The binder covered a surface of ribonuclease H from Candidatus Woesebacteria where helices lay beside strands, presenting aromatic and aliphatic side chains along with lysines and glutamates.

Target sequence: MPHYSVLEVFTDGGSRGNPGPGASSFIAYKDNSKLYEHSYFLKNTTNNIAEYFALLMAVYWLTKNVDLKNISKCTFHLDSELVVKQMTGEYKIKNQKLKEIAIEIKKLLPLFGDNYNFVHINREKNVEADLLVNKEIDENI

Starting design, a 77-residue helical minibinder: SSLSEVFSVVDDLGGDSDLFYFLLFIWIFDPDLLKQLIKELKKLKGMSKEDKKKKIKEIKAAFEKKVDAKDEEKEKQ

Here is the predicted structure of the unmutated complex.
């Protein structure tokens, strides 16, 4: 029997001020073990750009570093309801820059086949990713 | 247009995810600056792996300074 793994991915992005110093982070778990985590300082940015940048970072890293043929499901957990609903098509994206980032994410998603979904979670369930964002901002301001 | 050229440049240079994230950052910050950055990176074609790594580090530092300078101009406005 072929063995398939499950990915759980947590993303977060934010800024201090809107716009202000901001950062993005993601944490990927494979079968309940931490696979990878990363954060990136965005200098002056907005909360929503940082959220979308975080998602694109995660999706890109997975396409380059994980054999997605062996993944039965990849769940992206975000505490941004806006981003989740925009990625599922429930909300339209009016901001041109956010639309461009979303398009680039959607160009990569077919590499996951149909084995992915987006889930909105409460902020208290996204603490680890939030701490990475805050640490990244603190270290660069 | 868009990020297709970024994917190609990173692959051609044997670059890692950090190079890709830097190009993404520059793209979001200033698409015209991204065009300049891609032009500089394409000049590295044919260099050894070691020389490419050294040059990429230098180019990233130079473009970080360009970003800082543009941010300072905005703060003076």
């Amino acid at each position: 029997m072929p063995h398939y793994s499950v990915l759980e991915v947590f993303t977060d992005g934010g800024s201090r001020g809107n716009p202000g110093p901001g950062a993005s982070s993601f944490i990927a778990y494979k079968d309940n073990s931490k696979l990878y985590e990363h954060s990136y300082f965005l200098k002056n940015t907005t909360n929503n750009i940082a959220e979308y940048f975080a998602l694109l970072m995660a999706v890109y890293w997975l396409t380059k570093n994980v054999d997605l043929k062996n993944i039965s499901k990849c769940t992206f957990h975000l505490d941004s309801e806006l981003v989740v609903k925009q990625m599922t098509g429930e909300y339209k994206i009016k901001n041109q820059k956010l639309k461009e980032i979303a398009i680039e994410i959607k160009k990569l998603l077919p590499l996951f086949g149909d084995n992915y979904n987006f889930v909105h979670i409460n902020r208290e369930k996204n603490v680890e990713a939030d701490l990475l964002v805050n640490k990244e901002i603190d270290e660069n301001i | 247009s868009s990020l297709s050229e970024v994917f190609s440049v990173v692959d051609d240079l044997g670059g890692d995810s950090d190079l890709f994230y830097f190009l993404l950052f520059i793209w979001i910050f200033d698409p015209d600056l991204l065009k300049q950055l891609i032009k500089e990176l394409k000049k590295l074609k044919g260099m050894s792996k070691e020389d490419k790594k050294k040059k990429i580090k230098e180019i990233k530092a130079a473009f970080e300074k360009k970003v800082d300078a543009k941010d300072e101009e905005k703060e003076k406005q």

The binder's helix 2 ran across target Tyr40, Phe53, Leu56 and Tyr60. Helix 1 reached the target's helical residues Lys64, Glu104 and Leu108, and helix 4 met target Lys43 on a strand. Each trial edited the incumbent, the best design so far, and was compared with it. All structures and changes in binding here were computed; none was measured.

In trial 1, p.Phe22Met and p.Phe25Ile, both in helix 2, were predicted to destabilize the complex greatly. Binder Phe25 had rested on target Tyr40, Leu42 and Lys43, while binder Phe22 only grazed that tyrosine. The edited binder could not be placed reliably, leaving no new contacts to interpret.

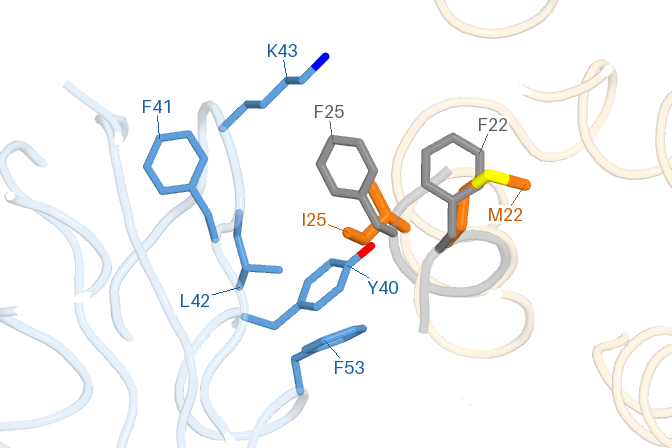
The edits p.Phe25Ile and p.Phe22Met near target Tyr40, Leu42 and Lys43, with old side chains gray, new ones orange and target residues blue. The close-ups each come from a single predicted structure, whose polar contacts are dashed; the text counts only contacts that most of the models share.

Trial 2, p.Leu24Gln in helix 2, left predicted binding essentially unchanged. The leucine had touched target Phe53 and Leu56, and glutamine kept only Leu56. Its methylene groups may have supplied enough nonpolar surface to make the amide tolerable. The edit was not kept.

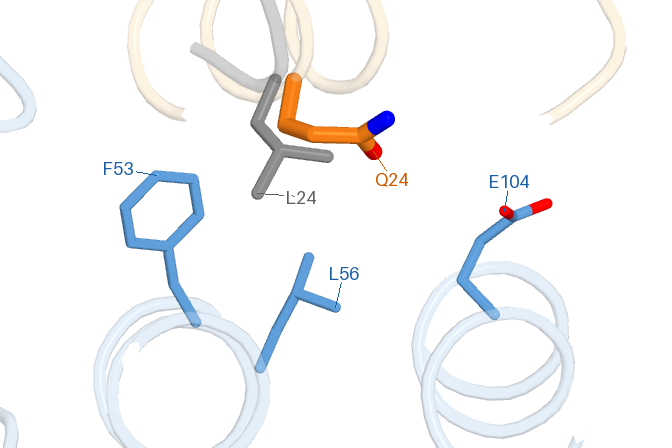
The edit p.Leu24Gln beside target Phe53, Leu56 and Glu104.

With p.Phe25Tyr and p.Asp68Ala, trial 3 ranked about level with the incumbent, which stayed. Tyrosine preserved the ring's contacts with target Tyr40, Leu42 and Lys43, while alanine removed a salt bridge from helix 4 to that lysine. The bridge may have been worth little, as is common for charge pairs exposed to water.

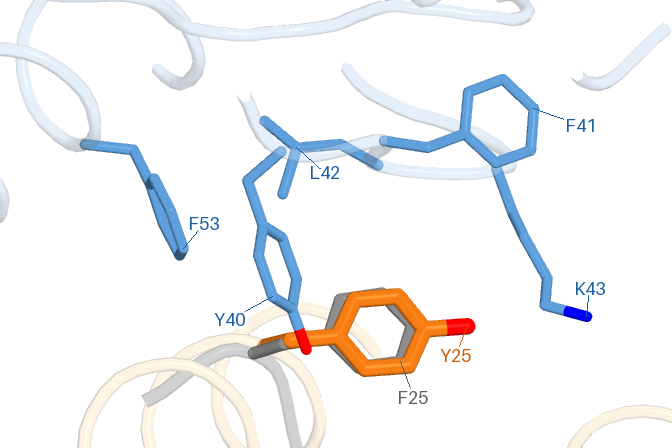
The edit p.Phe25Tyr beside target Tyr40, Leu42 and Lys43.

Trial 4 introduced p.Phe20Gln in helix 2 and was expected to reduce affinity. Glutamine still lay against target Tyr60 and added a hydrogen bond to it, but other contacts lapsed, including binder Tyr21's hydrogen bond to the backbone of target Met57. An amide apparently made a poor substitute for ring-against-ring packing.

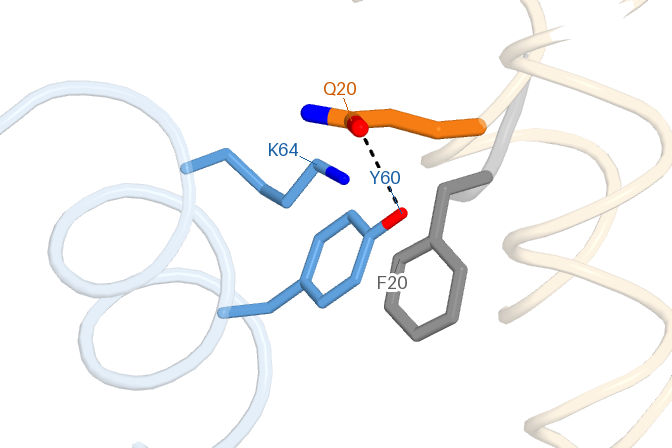
The edit p.Phe20Gln with target Tyr60 and Lys64.

The pair in trial 5, p.Ser17Leu in helix 2 and p.Pro31Trp in helix 3, ranked worse. Leucine extended serine's contact with target Tyr60 to Trp61, while tryptophan found no lasting partner where proline had brushed target Lys97. Binder Asp11 lost its salt bridge to target Lys64. Either edit could have been responsible.

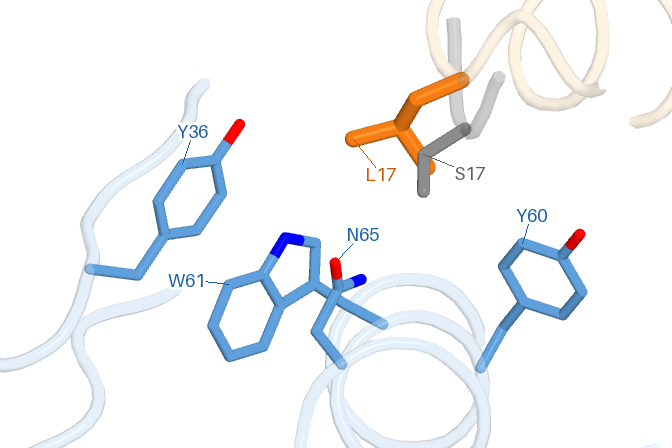
The edit p.Ser17Leu near target Tyr60, Trp61 and Asn65.

In trial 6, p.Phe20Glu was predicted to diminish binding. Glutamate stayed against target Tyr60 and formed a salt bridge with target Lys64, yet the same surrounding contacts disappeared as with glutamine. Again, a new polar interaction seemed not to repay the loss of the ring.

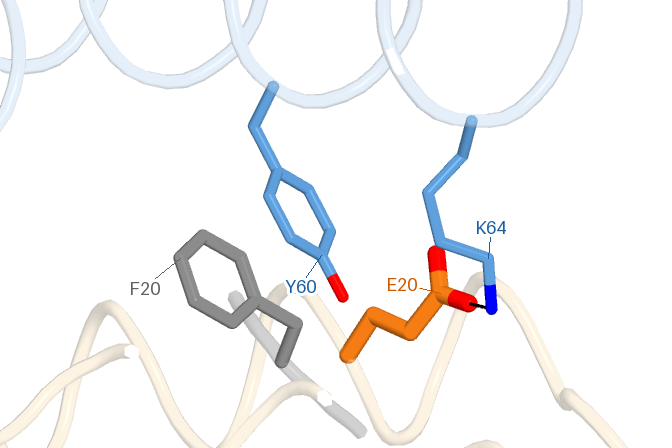
The edit p.Phe20Glu with target Tyr60 and Lys64.

Trial 7, p.Val67Gln in helix 4, ranked far worse. Valine had nestled against target Lys43, which glutamine scarcely reached. Lysine has a long hydrocarbon stem, and a compact nonpolar neighbor may have suited it better than a flexible amide, although that contact alone hardly explained so large a drop.

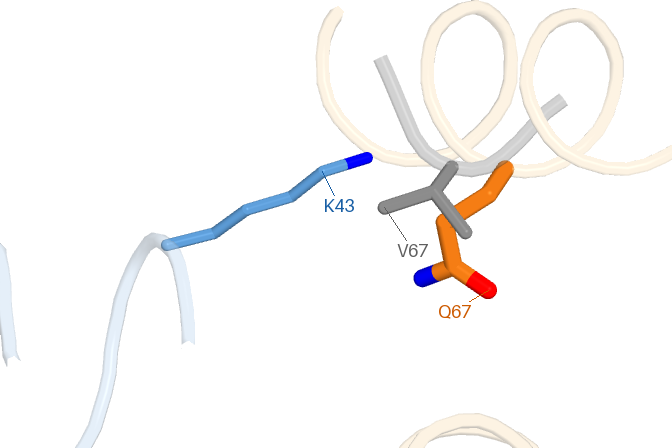
The edit p.Val67Gln next to target Lys43.

Trial 8 combined p.Ser17Thr with p.Phe25Asp; expected affinity hardly moved, and neither was retained. Threonine kept target Tyr60 and added Lys64. Aspartate gave up the ring's contact with target Lys43 but remained on Tyr40 and Leu42, hydrogen-bonding to the tyrosine. That bond and a new salt bridge from binder Asp71 to target Lys43 may have offset the missing ring.

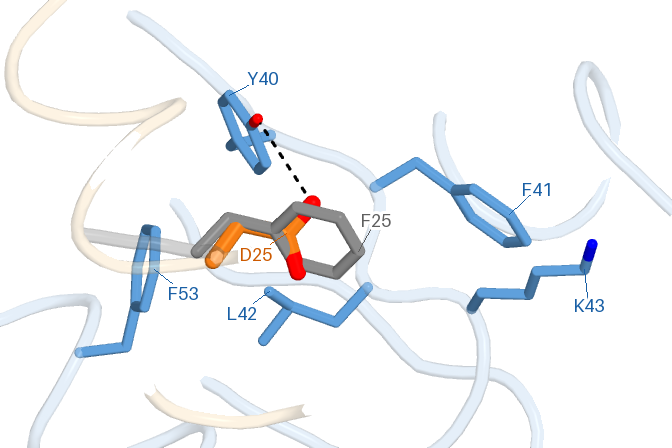
The edit p.Phe25Asp beside target Tyr40, Leu42 and Lys43.

The design in trial 9, carrying p.Tyr21Gln and p.Val67Glu, was predicted to bind much more weakly. In helix 2, glutamine retained tyrosine's contacts with target His38, Tyr40 and Met57, but hydrogen-bonded to His38 instead of the Met57 backbone. Glutamate, despite its complementary charge, largely lost valine's contact with target Lys43. This echoed trial 7, though the two edits' costs could not be separated.

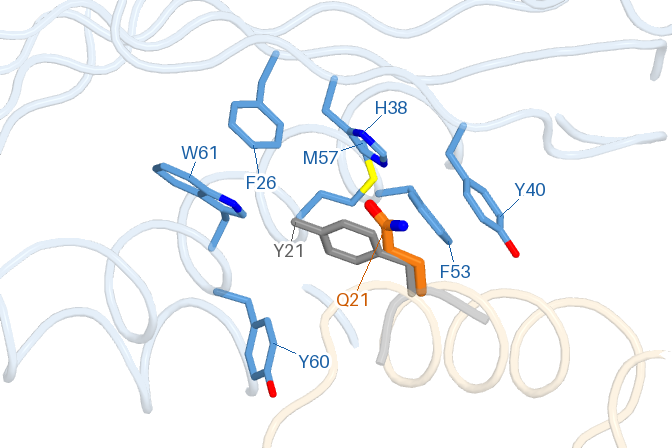
The edit p.Tyr21Gln among target His38, Tyr40 and Met57.

In trial 10, p.Ser2Ala and p.Phe25Ile were expected to reduce affinity sharply. Alanine erased a hydrogen bond from helix 1 to target Lys107. Isoleucine kept target Tyr40 and Leu42 but traded Lys43 for Phe53. Both designs with this isoleucine fared badly, suggesting that its beta-branched shape fitted poorly, but it was never tested alone.

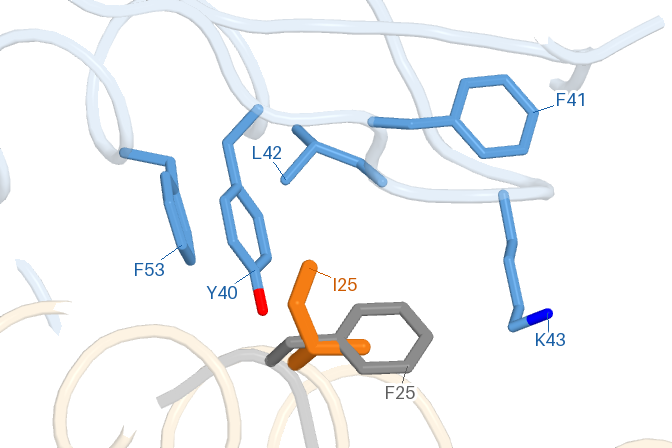
The edit p.Phe25Ile beside target Tyr40, Leu42 and Phe53.

Trial 11, p.Ile28Leu in helix 2, was predicted to stabilize the complex and became the incumbent. Isoleucine had touched target Ile49, Phe53 and Ile101, whereas leucine held only Ile49. Elsewhere, binder Phe25 gained target Phe53, and binder Asp71 formed a salt bridge with target Lys43. Leucine's own contacts did not explain the gain; its greater preference for helices, or the room it left its neighbors, might have helped.

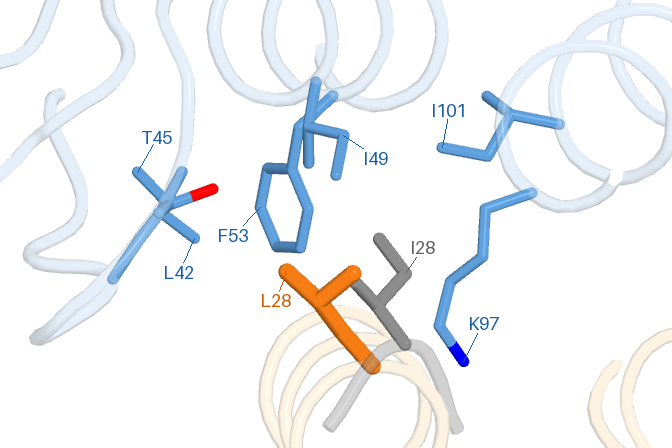
The edit p.Ile28Leu among target Ile49, Phe53 and Ile101.

Trial 12 paired p.Phe7Trp in helix 1 with p.Asp71Tyr in helix 4 and ranked worse. Tryptophan stayed on target Tyr60 but left Glu104 and Leu108 for Lys64. Tyrosine replaced the salt bridge to target Lys43 with packing there and a hydrogen bond to the backbone of target Asn44. The added bulk may have unsettled helix 2, since binder Phe20 lost target Leu56 and binder Tyr21 lost its hydrogen bond.

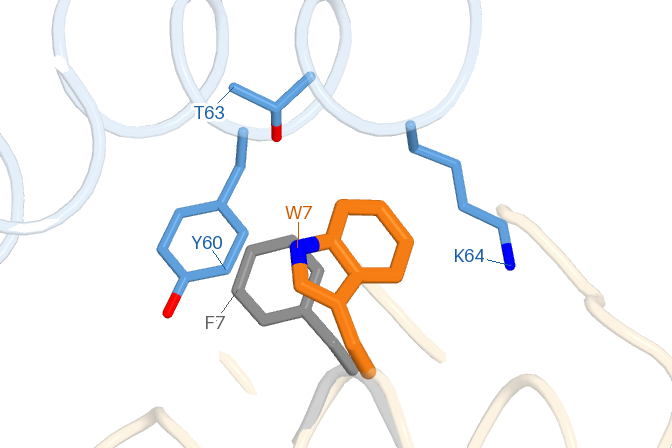
The edit p.Phe7Trp near target Tyr60, Thr63 and Lys64, with the old binder laid onto the new pose.

In trial 13, p.Asp11Glu in helix 1 made no appreciable difference to predicted binding and was not adopted. Both acids formed the salt bridge with target Lys64, whose flexibility presumably absorbed the extra methylene.

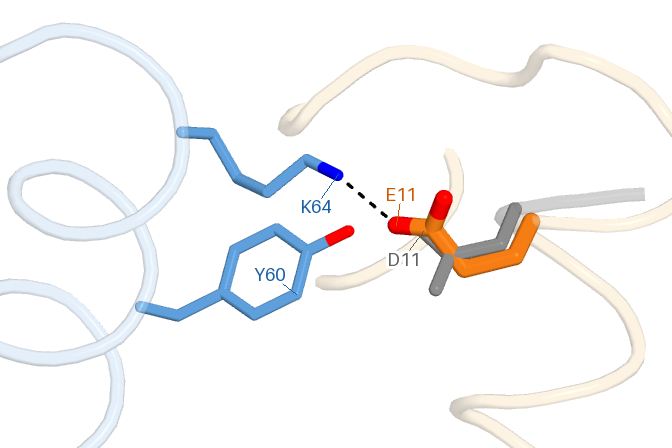
The edit p.Asp11Glu with target Tyr60 and Lys64.

In trial 14, p.Phe7Val and p.Ser17Pro were expected to enhance affinity, and both passed into the incumbent. Valine only skimmed target Tyr60, Glu104 and Leu108, where phenylalanine had packed, while proline added target Trp61 to serine's contact with Tyr60. Binder Leu3 gained target Ile101, and binder Asp11 hydrogen-bonded to target Tyr60. Proline, often comfortable at the start of a helix, may have suited the aromatic patch, and valine may have let helix 1 settle, but the credit belonged to the pair.

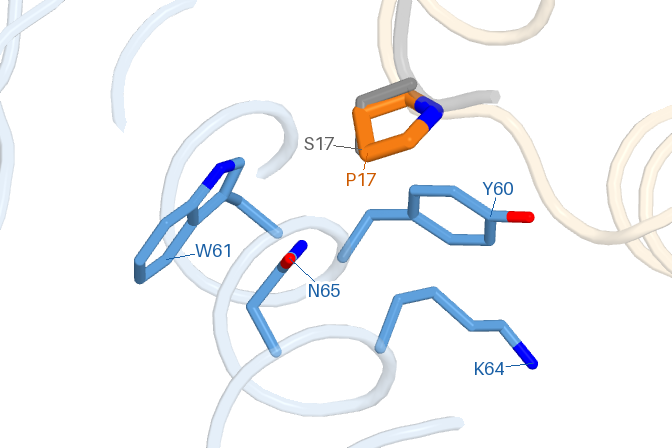
The edit p.Ser17Pro near target Tyr60, Trp61 and Lys64.

Trial 15, p.Phe29Ile in helix 2, was predicted to diminish binding. The incumbent's ring leaned on target Lys43, whereas isoleucine made no persistent contact. The binder shifted, and its Ser1 and Leu3 let go of target Glu100. The ring's reach may have helped hold the binder's overall position.

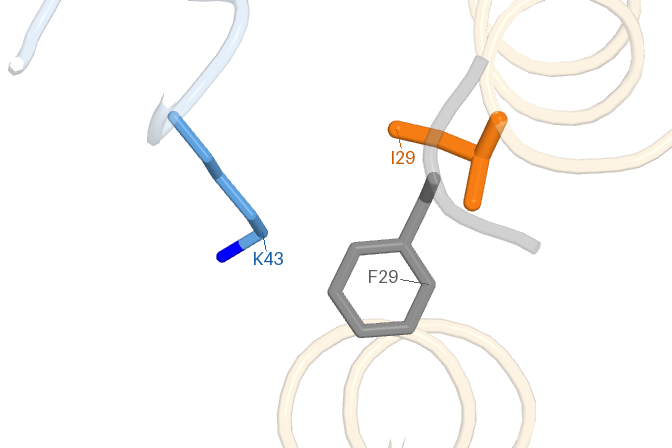
The edit p.Phe29Ile next to target Lys43.

With p.Asp16Asn in a loop and p.Phe22Arg in helix 2, trial 16 ranked worse. Before and after, these positions made only glancing contact with target Tyr60 and Tyr40, respectively, so their own contacts explained little. Binder Val67 did lose target Lys43, and the added positive charge may have been unwelcome near the target's lysines.

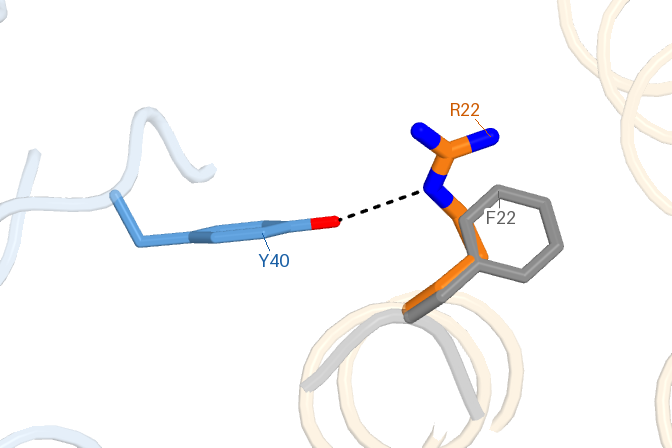
The edit p.Phe22Arg near target Tyr40.

Trial 17 brought together p.Pro17Tyr and p.Phe20Ile, which were predicted to destabilize the complex severely. Tyrosine kept target Trp61 but left Tyr60 for Lys64 and Asn65, hydrogen-bonding to the latter. Isoleucine retained target Tyr60 but lost Leu56. Binder Ser1 and Leu3 also lost contacts, suggesting that the disturbance spread beyond the edited patch.

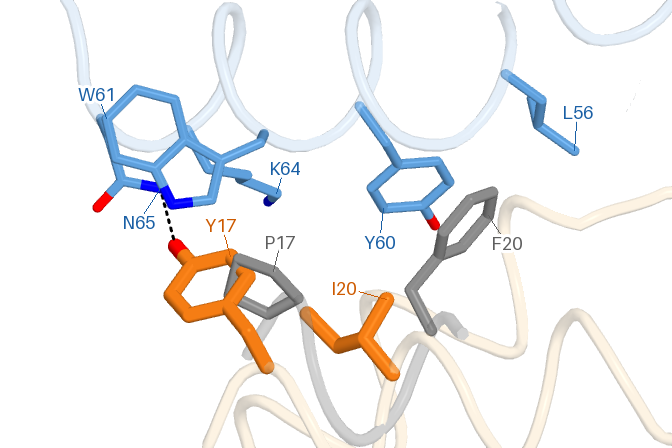
The edits p.Pro17Tyr and p.Phe20Ile among target Leu56, Tyr60, Trp61 and Asn65.

In trial 18, p.Phe20Trp and p.Leu24Ile gave a design predicted to bind far more weakly. Tryptophan touched target Leu56 and Tyr60 just as phenylalanine had, while isoleucine kept target Phe53 but lost Leu56. Binder Ser1 and Leu3 again released target Glu100. A larger ring and a beta-branched residue one turn apart may have fitted poorly against the target helix.

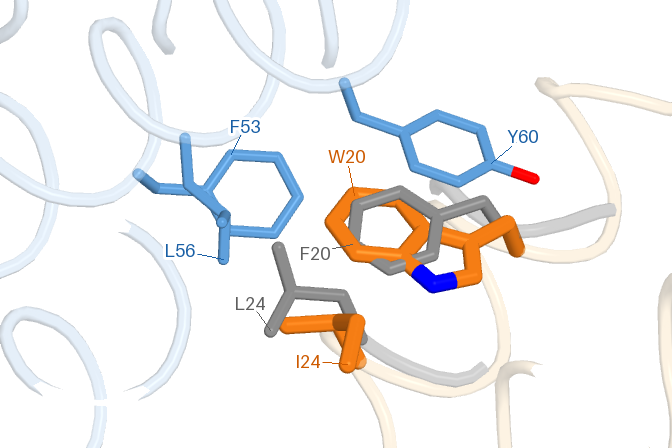
The edits p.Phe20Trp and p.Leu24Ile beside target Phe53, Leu56 and Tyr60.

Trial 19, with p.Phe20Leu and p.Phe25Gln, was expected to reduce affinity. Leucine stayed on target Tyr60 but exchanged Leu56 for Met57. Glutamine hydrogen-bonded to the backbone of target Phe41 and Lys43, yet of the ring's packing partners it kept only Leu42. Since binder position 25 had tolerated aspartate, the loss of binder Phe20 was a plausible, though unproven, cause.

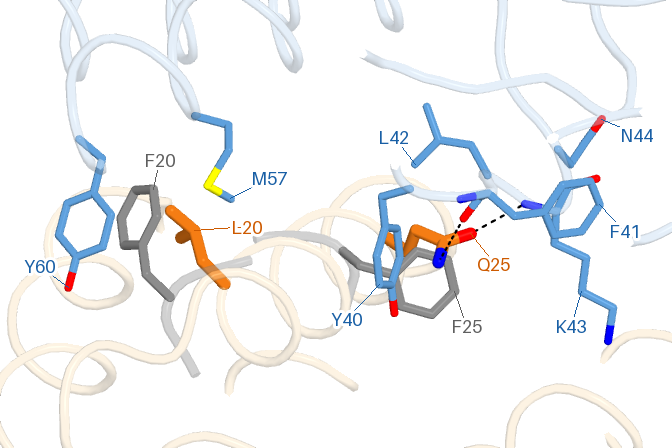
The edits p.Phe25Gln and p.Phe20Leu with target Phe41, Leu42, Lys43, Met57 and Tyr60.

The best design overall came from trial 14. It carried p.Phe7Val, p.Ser17Pro and p.Ile28Leu, had a confidently modelled interface, and was predicted to bind more tightly than the starting design.

Final sequence: SSLSEVVSVVDDLGGDPDLFYFLLFIWLFDPDLLKQLIKELKKLKGMSKEDKKKKIKEIKAAFEKKVDAKDEEKEKQ

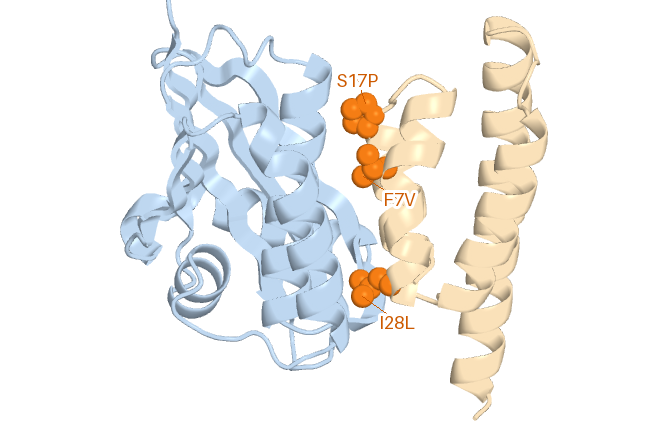
The final complex, with the target pale blue, the binder pale orange and the side chains that differ from the start as orange spheres.

The predictions favored an interface carried by a largely nonpolar face of binder helix 2. Binder position 20 preferred phenylalanine against target Leu56 and Tyr60: polar replacements ranked worse on their own, as did every pair that changed it. Binder Tyr21 spanned target His38, Tyr40 and Met57, though its value was never isolated. Leucine was favored over isoleucine at binder position 28, by target Ile49. Binder Leu24 and Phe25 were more forgiving, the first accepting glutamine and the second, in paired edits, tyrosine or aspartate.

Around that core, the predictions favored binder Pro17 and Val7 together near target Tyr60, accepted either acid at binder position 11 opposite target Lys64, and preferred nonpolar packing on target Lys43 from binder Phe29 and Val67. They argued against long polar side chains at binder position 67 and, less firmly because the edits were paired, against isoleucine at 24 or 25 and bulky residues at 7 or 17. New hydrogen bonds and salt bridges did not boost predicted binding when they came at the expense of well-fitted nonpolar side chains.